Editing a nanobody against 7-alpha-hydroxysteroid dehydrogenase

The target is a bacterial 7-alpha-hydroxysteroid dehydrogenase: MLEGGGGRESPDQISVDTIERDFHLNVFAAWRLCQLVAPHMNKAGYGSIINISSMSSINKSPAMSGYASSKAALNHMVANLAHDFGPNIRINAVGPGAIRTAALEKVLKPEIEKRMLSHTPLQRLGEPEDIARAVLFFASPISSWISGQTLFVNGGGVQTLD

The starting nanobody is: EVQLVESGGGVVQPGGSLRLSCAASGFTVSDAIMSWVRQAPGKGPEWVSSIHPLVDITLYADSVKGRFTISRDNSKNTLYLQMNSLRPEDTALYYCAKEALFGFGYIDYSSQGTLVTVSS

Backbone model:
């Protein structure tokens, strides 16, 4: 079931250390990065902070509660910090769906891919470039009226192995 | 091609020390979340330590806190785990891992592992 490393863990067996790690890496590190960059962006008079969330932040899946909770907390952090960082700094998040990464390729079989695509209106898995383009959108002045938002980039799909 | 090659394992008496090294190629170690994971005989994988690429954050499992230190040397593209005050329960296969960019909780690449045995 699990190949190539981590993944799903039963909530009655997952260690608190693993949950703490998730929050440190996904929430506290992001908060710390905001603290480090905000003075420079304020001095420049503008800035755009883009965080990477996940469809897991809103999906309801078994054995994903620690990771999913940390990503949901990140989404809320982004929404609230927009109020602290305006008017000079925008802060947003991109929430990827099922992206064809090296980790996904290790477990991907034709039958699994077909099942994922049955829930994906655009009928393909995402590529890292699809996410990169959303990040560029938020980095660009074209998104100057957007702050505090999480944009899910998922081909319209709700399934993920994220 | 991403490769992770670890070294430094061996047999040591309780209370002893070892330093594990993990040489990376195909990516820059300071650009990724890097972790040490161990697997004791008959048990599942256990996360040991992680180091964040951009901020000065190092994380440790409670079982190793105060005894183990994770670090990296960017000039050698190498990750380290300094293990002090070793105990028999630290006996395990130790490996290093690079985490997936968009799949947090999934290991993108891992090393083969080096055995650490703590015994009299």
């Amino acid at each position: 079931m699990l190949e190539g490393g981590g993944g799903r863990e039963s909530p009655d067996q997952i260690s608190v250390d693993t949950i703490e790690r998730d929050f440190h890496l996904n929430v506290f590190a992001a908060w710390r990065l905001c603290q480090l960059v905000a003075p420079h962006m304020n001095k420049a008079g503008y800035g755009s902070i883009i965080n990477i969330s996940s469809m897991s932040s809103i999906n309801k899946s078994p054995a994903m509660s620690g990771y999913a909770s940390s990503k949901a907390a990140l989404n809320h952090m982004v929404a609230n910090l927009a109020h602290d960082f305006g008017p000079n700094i925008r802060i947003n998040a991109v929430g990827p769906g099922a992206i064809r990464t090296a980790a996904l390729e290790k477990v991907l079989k034709p039958e699994i891919e077909k099942r994922m695509l049955s829930h994906t209106p655009l009928q393909r898995l995402g590529e890292p470039e699809d996410i990169a383009r959303a990040v560029l959108f938020f980095a660009s002045p074209i998104s100057s009226w957007i702050s505090g938002q999480t944009l899910f980039v998922n081909g319209g799909g709700v399934q993920t192995l994220d | 091609e991403v490769q992770l090659v670890e070294s430094g394992g061996g047999v040591v008496q309780p209370g002893g020390s070892l330093r594990l090294s993990c040489a990376a190629s195909g990516f820059t170690v300071s650009d990724a979340i890097m972790s040490w994971v161990r697997q004791a005989p008959g048990k599942g994988p256990e996360w040991v330590s992680s180091i964040h690429p951009l901020v000065d954050i190092t994380l440790y499992a409670d079982s190793v806190k105060g005894r183990f230190t994770i670090s990296r040397d960017n000039s050698k593209n190498t990750l380290y785990l300094q293990m002090n005050s070793l105990r028999p329960e630290d006996t395990a296969l130790y490996y290093c891992a690079k985490e997936a960019l968009f799949g947090f909780g999934y290991i993108d690449y891992s090393s083969q592992g080096t055995l650490v045995t703590v015994s009299s």

Residues are numbered sequentially along each chain, not by an antibody scheme. Every structure and binding effect here is computed, not measured.

At the start, the binder's CDR1, CDR2 and nearby framework lie against a helical stretch of the target, from charged D17 and R21 through H24, L25 and A29 to L33. CDR3 reaches the target's glycine-rich loop at G5 and G7, and a nonpolar patch around I52, P128 and I131. Each round makes one edit to the incumbent, the best design so far, and is judged against it.

What happens with I107Y, in CDR3? It is predicted to strengthen binding greatly. Isoleucine rests against target G5, and tyrosine keeps that contact while adding a hydrogen bond to the G5 backbone. A glycine-rich loop offers mostly backbone, which may be why a side chain able to hydrogen-bond suits it. Binder V55 also gains contact with target A29. The edit is carried forward.

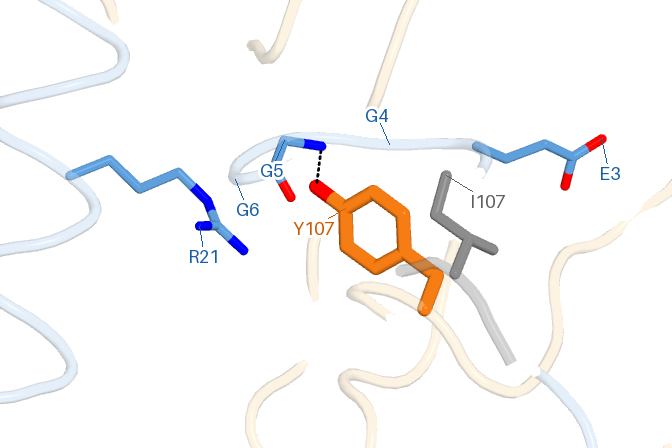
I107Y near target G4, G5 and G6, with the old side chain in gray, the new one in orange and target residues in blue. Throughout, dashed lines are the polar contacts of just the one model drawn; the description keeps to bonds found in a majority of the models.

How does I33F fare in CDR1? Predicted affinity falls sharply. Isoleucine sits against target L25, whereas the phenylalanine variant cannot be placed reliably. The ring may be too bulky, but there are no dependable new contacts to confirm that. The incumbent stands.

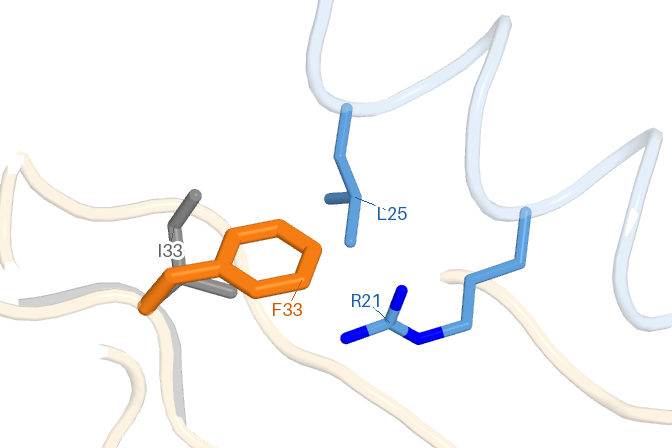
I33F laid onto the earlier design's pose, beside target R21 and L25.

What does G105S do in CDR3? The modelled interface improves. The incumbent's glycine has no consistent partner, and serine only brushes target G6 and A103. Elsewhere, binder P45 now meets target E3, binder L101 meets target I52, and binder F102 meets target T101. Serine is less flexible than glycine, so it may help indirectly by settling the loop. This variant becomes the incumbent.

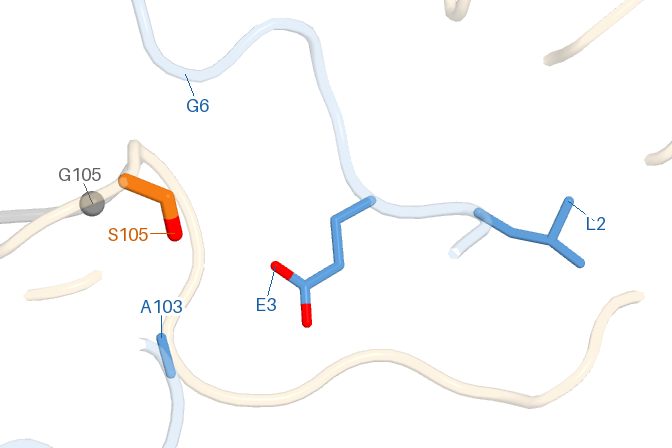
G105S with target L2, E3, G6 and A103.

And F102V, in the same loop? The variant is expected to be a much weaker binder. Phenylalanine nestles among target I52, P96, I99, T101, P128 and I131, a largely nonpolar pocket. With valine, the binder's placement becomes uncertain, plausibly because so short a side chain cannot fill that space. F102 stays.

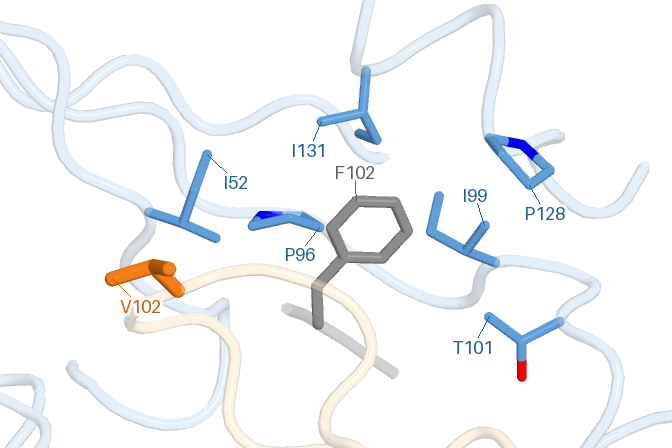
F102V superimposed on the earlier design's pose, among target I52, P96, I99, T101, P128 and I131.

What follows from H52L, in CDR2? The modelled interaction gets far weaker. Histidine lies against target A29, and no trustworthy arrangement emerges with leucine. A nonpolar side chain might seem a natural partner for alanine, so perhaps histidine's flat shape or polarity matters here. The edit is dropped.

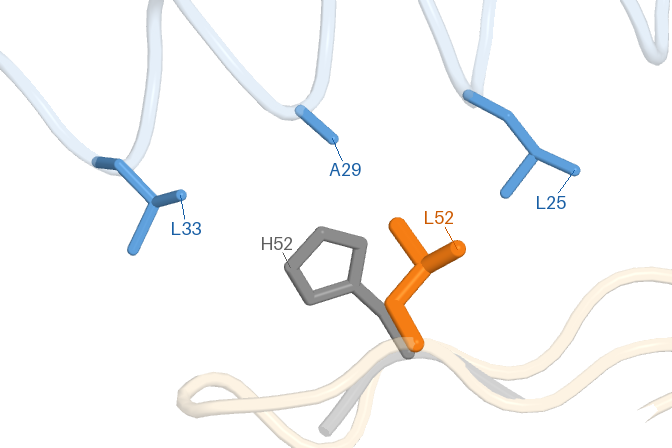
H52L laid onto the earlier design's pose, near target L25, A29 and L33.

Back in CDR1, what about I33Y? It is predicted to weaken binding severely. Isoleucine's contact with target L25 again gives way to an uncertain placement. Rings with and without a hydroxyl fare alike, which suggests that size or shape is the obstacle. The binder keeps I33.

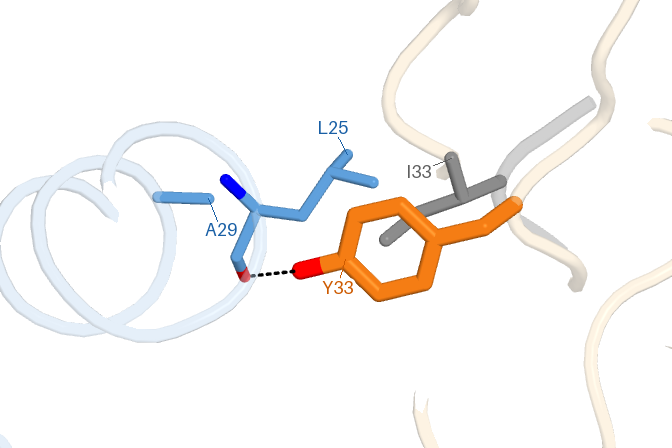
I33Y beside target L25 and A29.

Which way does L101F, in CDR3, move the design? Predicted affinity falls. Leucine and phenylalanine both lean on target I52, so the contacts do not explain the difference. The larger side chain finds no additional partner, and the incumbent is unchanged.

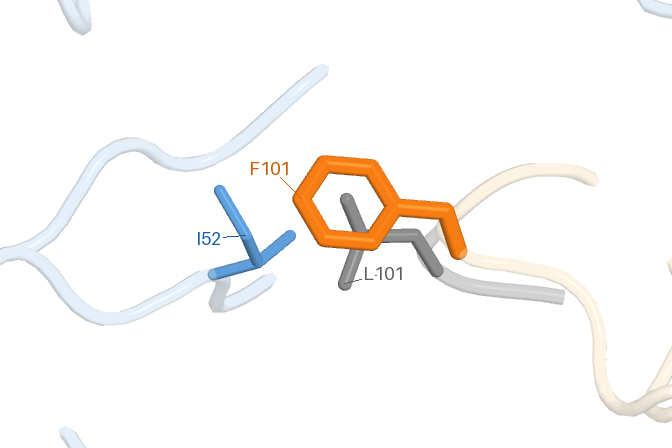
L101F next to target I52.

What comes of I57M, in CDR2? The modelled interaction gets stronger. Isoleucine reaches only target A29, while methionine extends to H24 and F28 as well. Its longer, unbranched chain can probably follow the helix surface, and its sulfur is a good neighbor for aromatic rings. Although binder P45 loses its contact with target E3, the edit joins the incumbent.

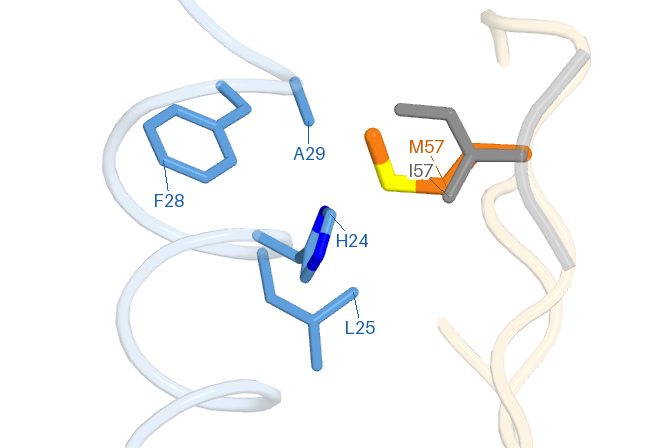
I57M with target H24, L25, F28 and A29.

What does M57V do at that same position? The modelled interface deteriorates badly. Methionine spans target H24, F28 and A29, but valine holds no lasting contact, and binder F102 also loses target I52. Methionine, isoleucine and valine rank in order of length, which suggests that reach counts here. M57 is retained.

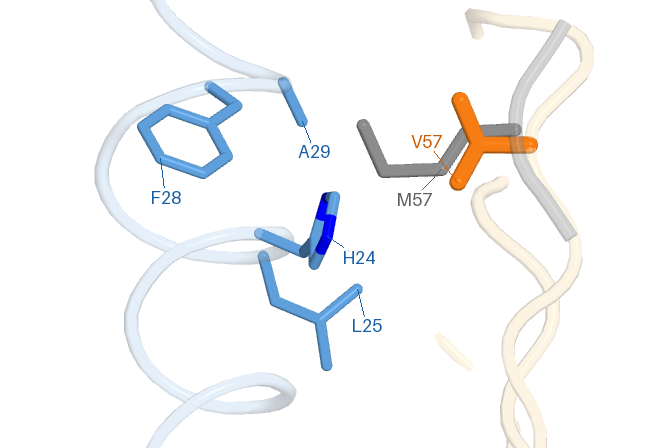
M57V with target H24, L25, F28 and A29.

How about L59F, on the strand leading out of CDR2? This is expected to be a weaker binder. Either side chain touches target H24 and L25, but the surroundings shift. Target R32 gains a salt bridge with binder D56 and a contact with binder M57, while M57 loses target H24 and binder D62 no longer rests against target D17. The ring may nudge its neighbors into a poorer overall fit, despite the new charge pair. L59 stays.

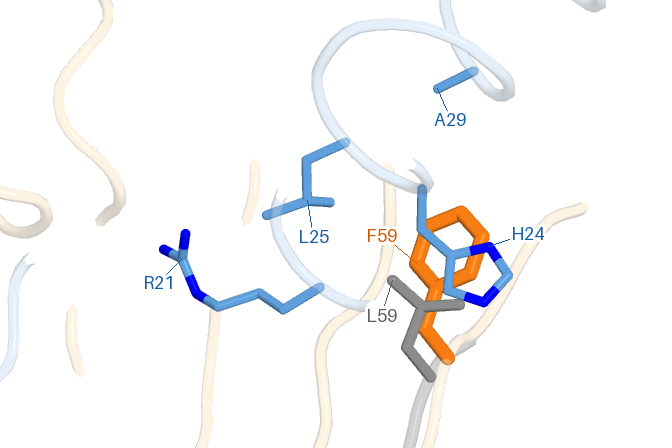
L59F near target R21, H24, L25 and A29.

What is the effect of H52W, in CDR2? Predicted affinity falls steeply. Histidine's contact with target A29 is replaced by no dependable binding arrangement. Since neither leucine nor tryptophan stands in for it, the position may need a ring that is both compact and polar. The incumbent keeps H52.

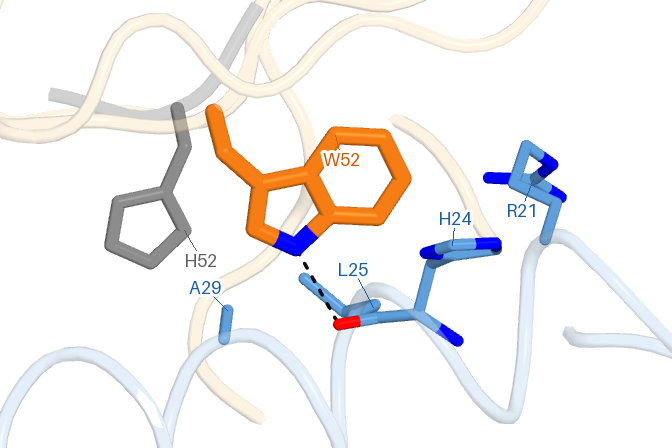
H52W near target R21, H24, L25 and A29.

What happens with S50F, at the base of CDR2? It is predicted to weaken binding. Serine only grazes target R21 and L25, whereas phenylalanine presses against both and against H24. Its neighbors change too: binder W47 loses target D17, and binder L59 exchanges target L25 for R21. The ring seems to win its contacts by disturbing existing packing, and the edit is set aside.

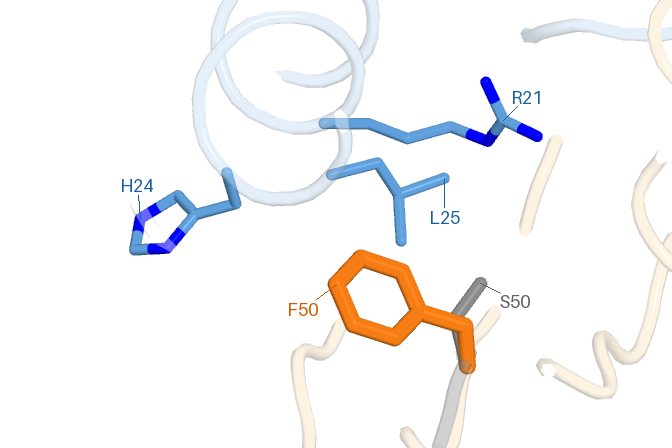
S50F with target R21, H24 and L25.

And L54I, within CDR2? Predicted affinity is essentially unchanged. Both isomers lie against target L33, so this nonpolar contact appears indifferent to where the side chain branches. With no clear gain, the incumbent keeps leucine.

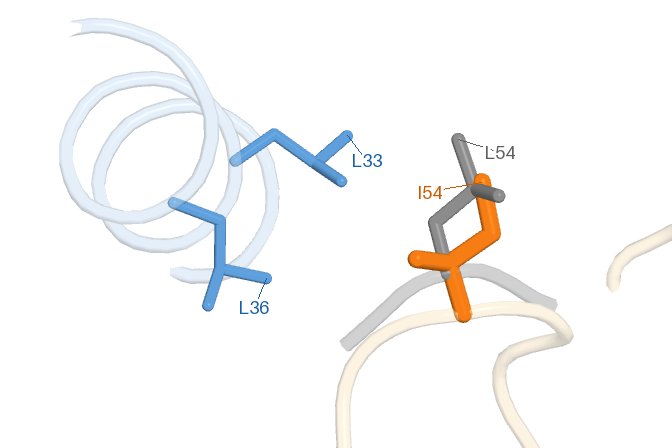
L54I beside target L33 and L36.

How does the design respond to Y106S, in CDR3? The modelled interaction gets much weaker. Tyrosine lies between the target's loop residues G5, G6 and G7 and its helical residues T18, R21, D22 and Y67, and it hydrogen-bonds to D22. Serine merely skims target G4, G5 and G6. It has a hydroxyl too, but presumably lacks the length to reach D22 and the surface to replace the ring. Y106 stays.

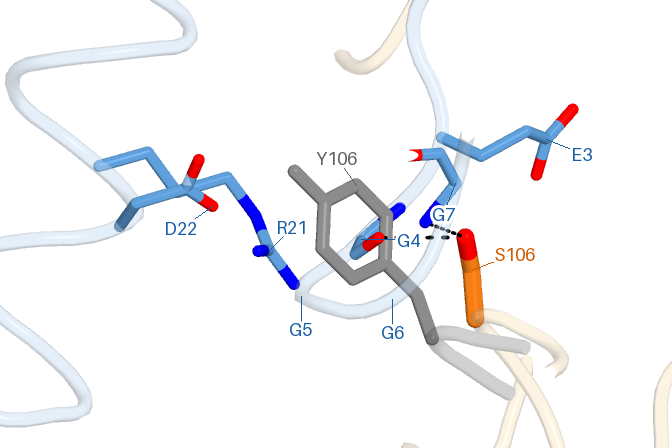
Y106S with the target's E3 to G7 stretch, R21 and D22.

What about Y106T? The modelled interface deteriorates, though less than with serine. Tyrosine's broad packing and its hydrogen bond to target D22 give way to glancing contact with target E3, G4 and R21. Binder F104 gains target A103, which may soften the loss. The incumbent stands.

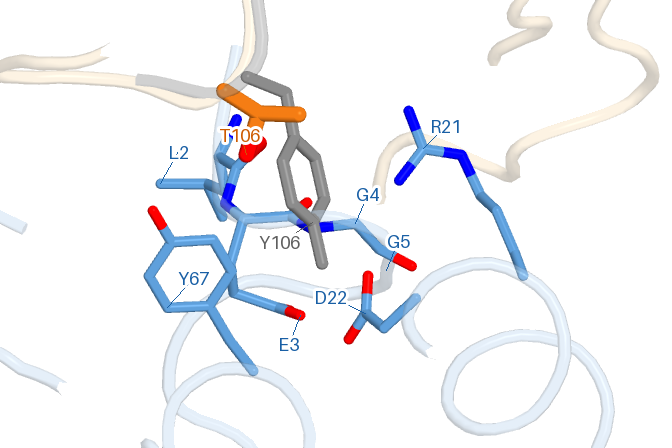
Y106T near target E3, G4, R21, D22 and Y67.

The best design overall carries I107Y, G105S and I57M, and is expected to be a far stronger binder than the start, with a confidently predicted interface. Its sequence is: EVQLVESGGGVVQPGGSLRLSCAASGFTVSDAIMSWVRQAPGKGPEWVSSIHPLVDMTLYADSVKGRFTISRDNSKNTLYLQMNSLRPEDTALYYCAKEALFGFSYYDYSSQGTLVTVSS

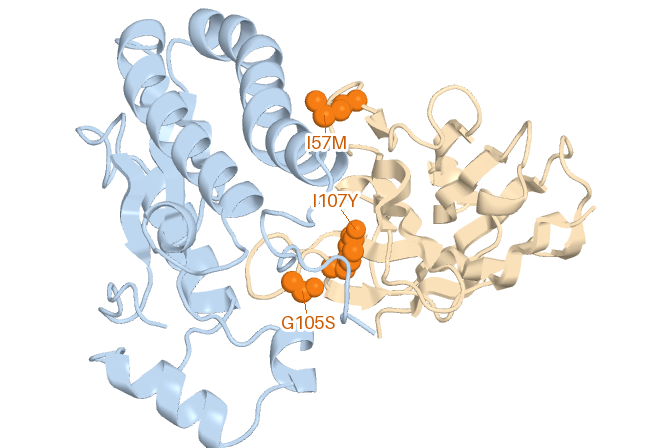
The whole final complex, with the target in pale blue, the binder in pale orange and the changed side chains M57, S105 and Y107 as orange spheres.

So what does this target want from a binder? In CDR3, the predictions favor aromatic side chains at particular places: F102 in the target's nonpolar pocket, Y106 between its glycine-rich loop and D22, and Y107 hydrogen-bonded to its G5 backbone. They also prefer serine to glycine at binder position 105, perhaps for loop shape.

Along the target helix, the predictions favor a long, flexible methionine at binder position 57, aliphatic side chains at 33 and 59, histidine at 52 and a small serine at 50. Leucine and isoleucine serve about equally at 54. The salt bridge from binder E99 to target R21 is present at both start and finish, though no edit tests it.

The predictions disfavor shrinking binder positions 57, 102 or 106, replacing H52 with leucine or tryptophan, and putting bulky rings at 33, 50, 59 or 101. Added size appears to pay where it reaches a new partner while leaving the neighboring packing intact.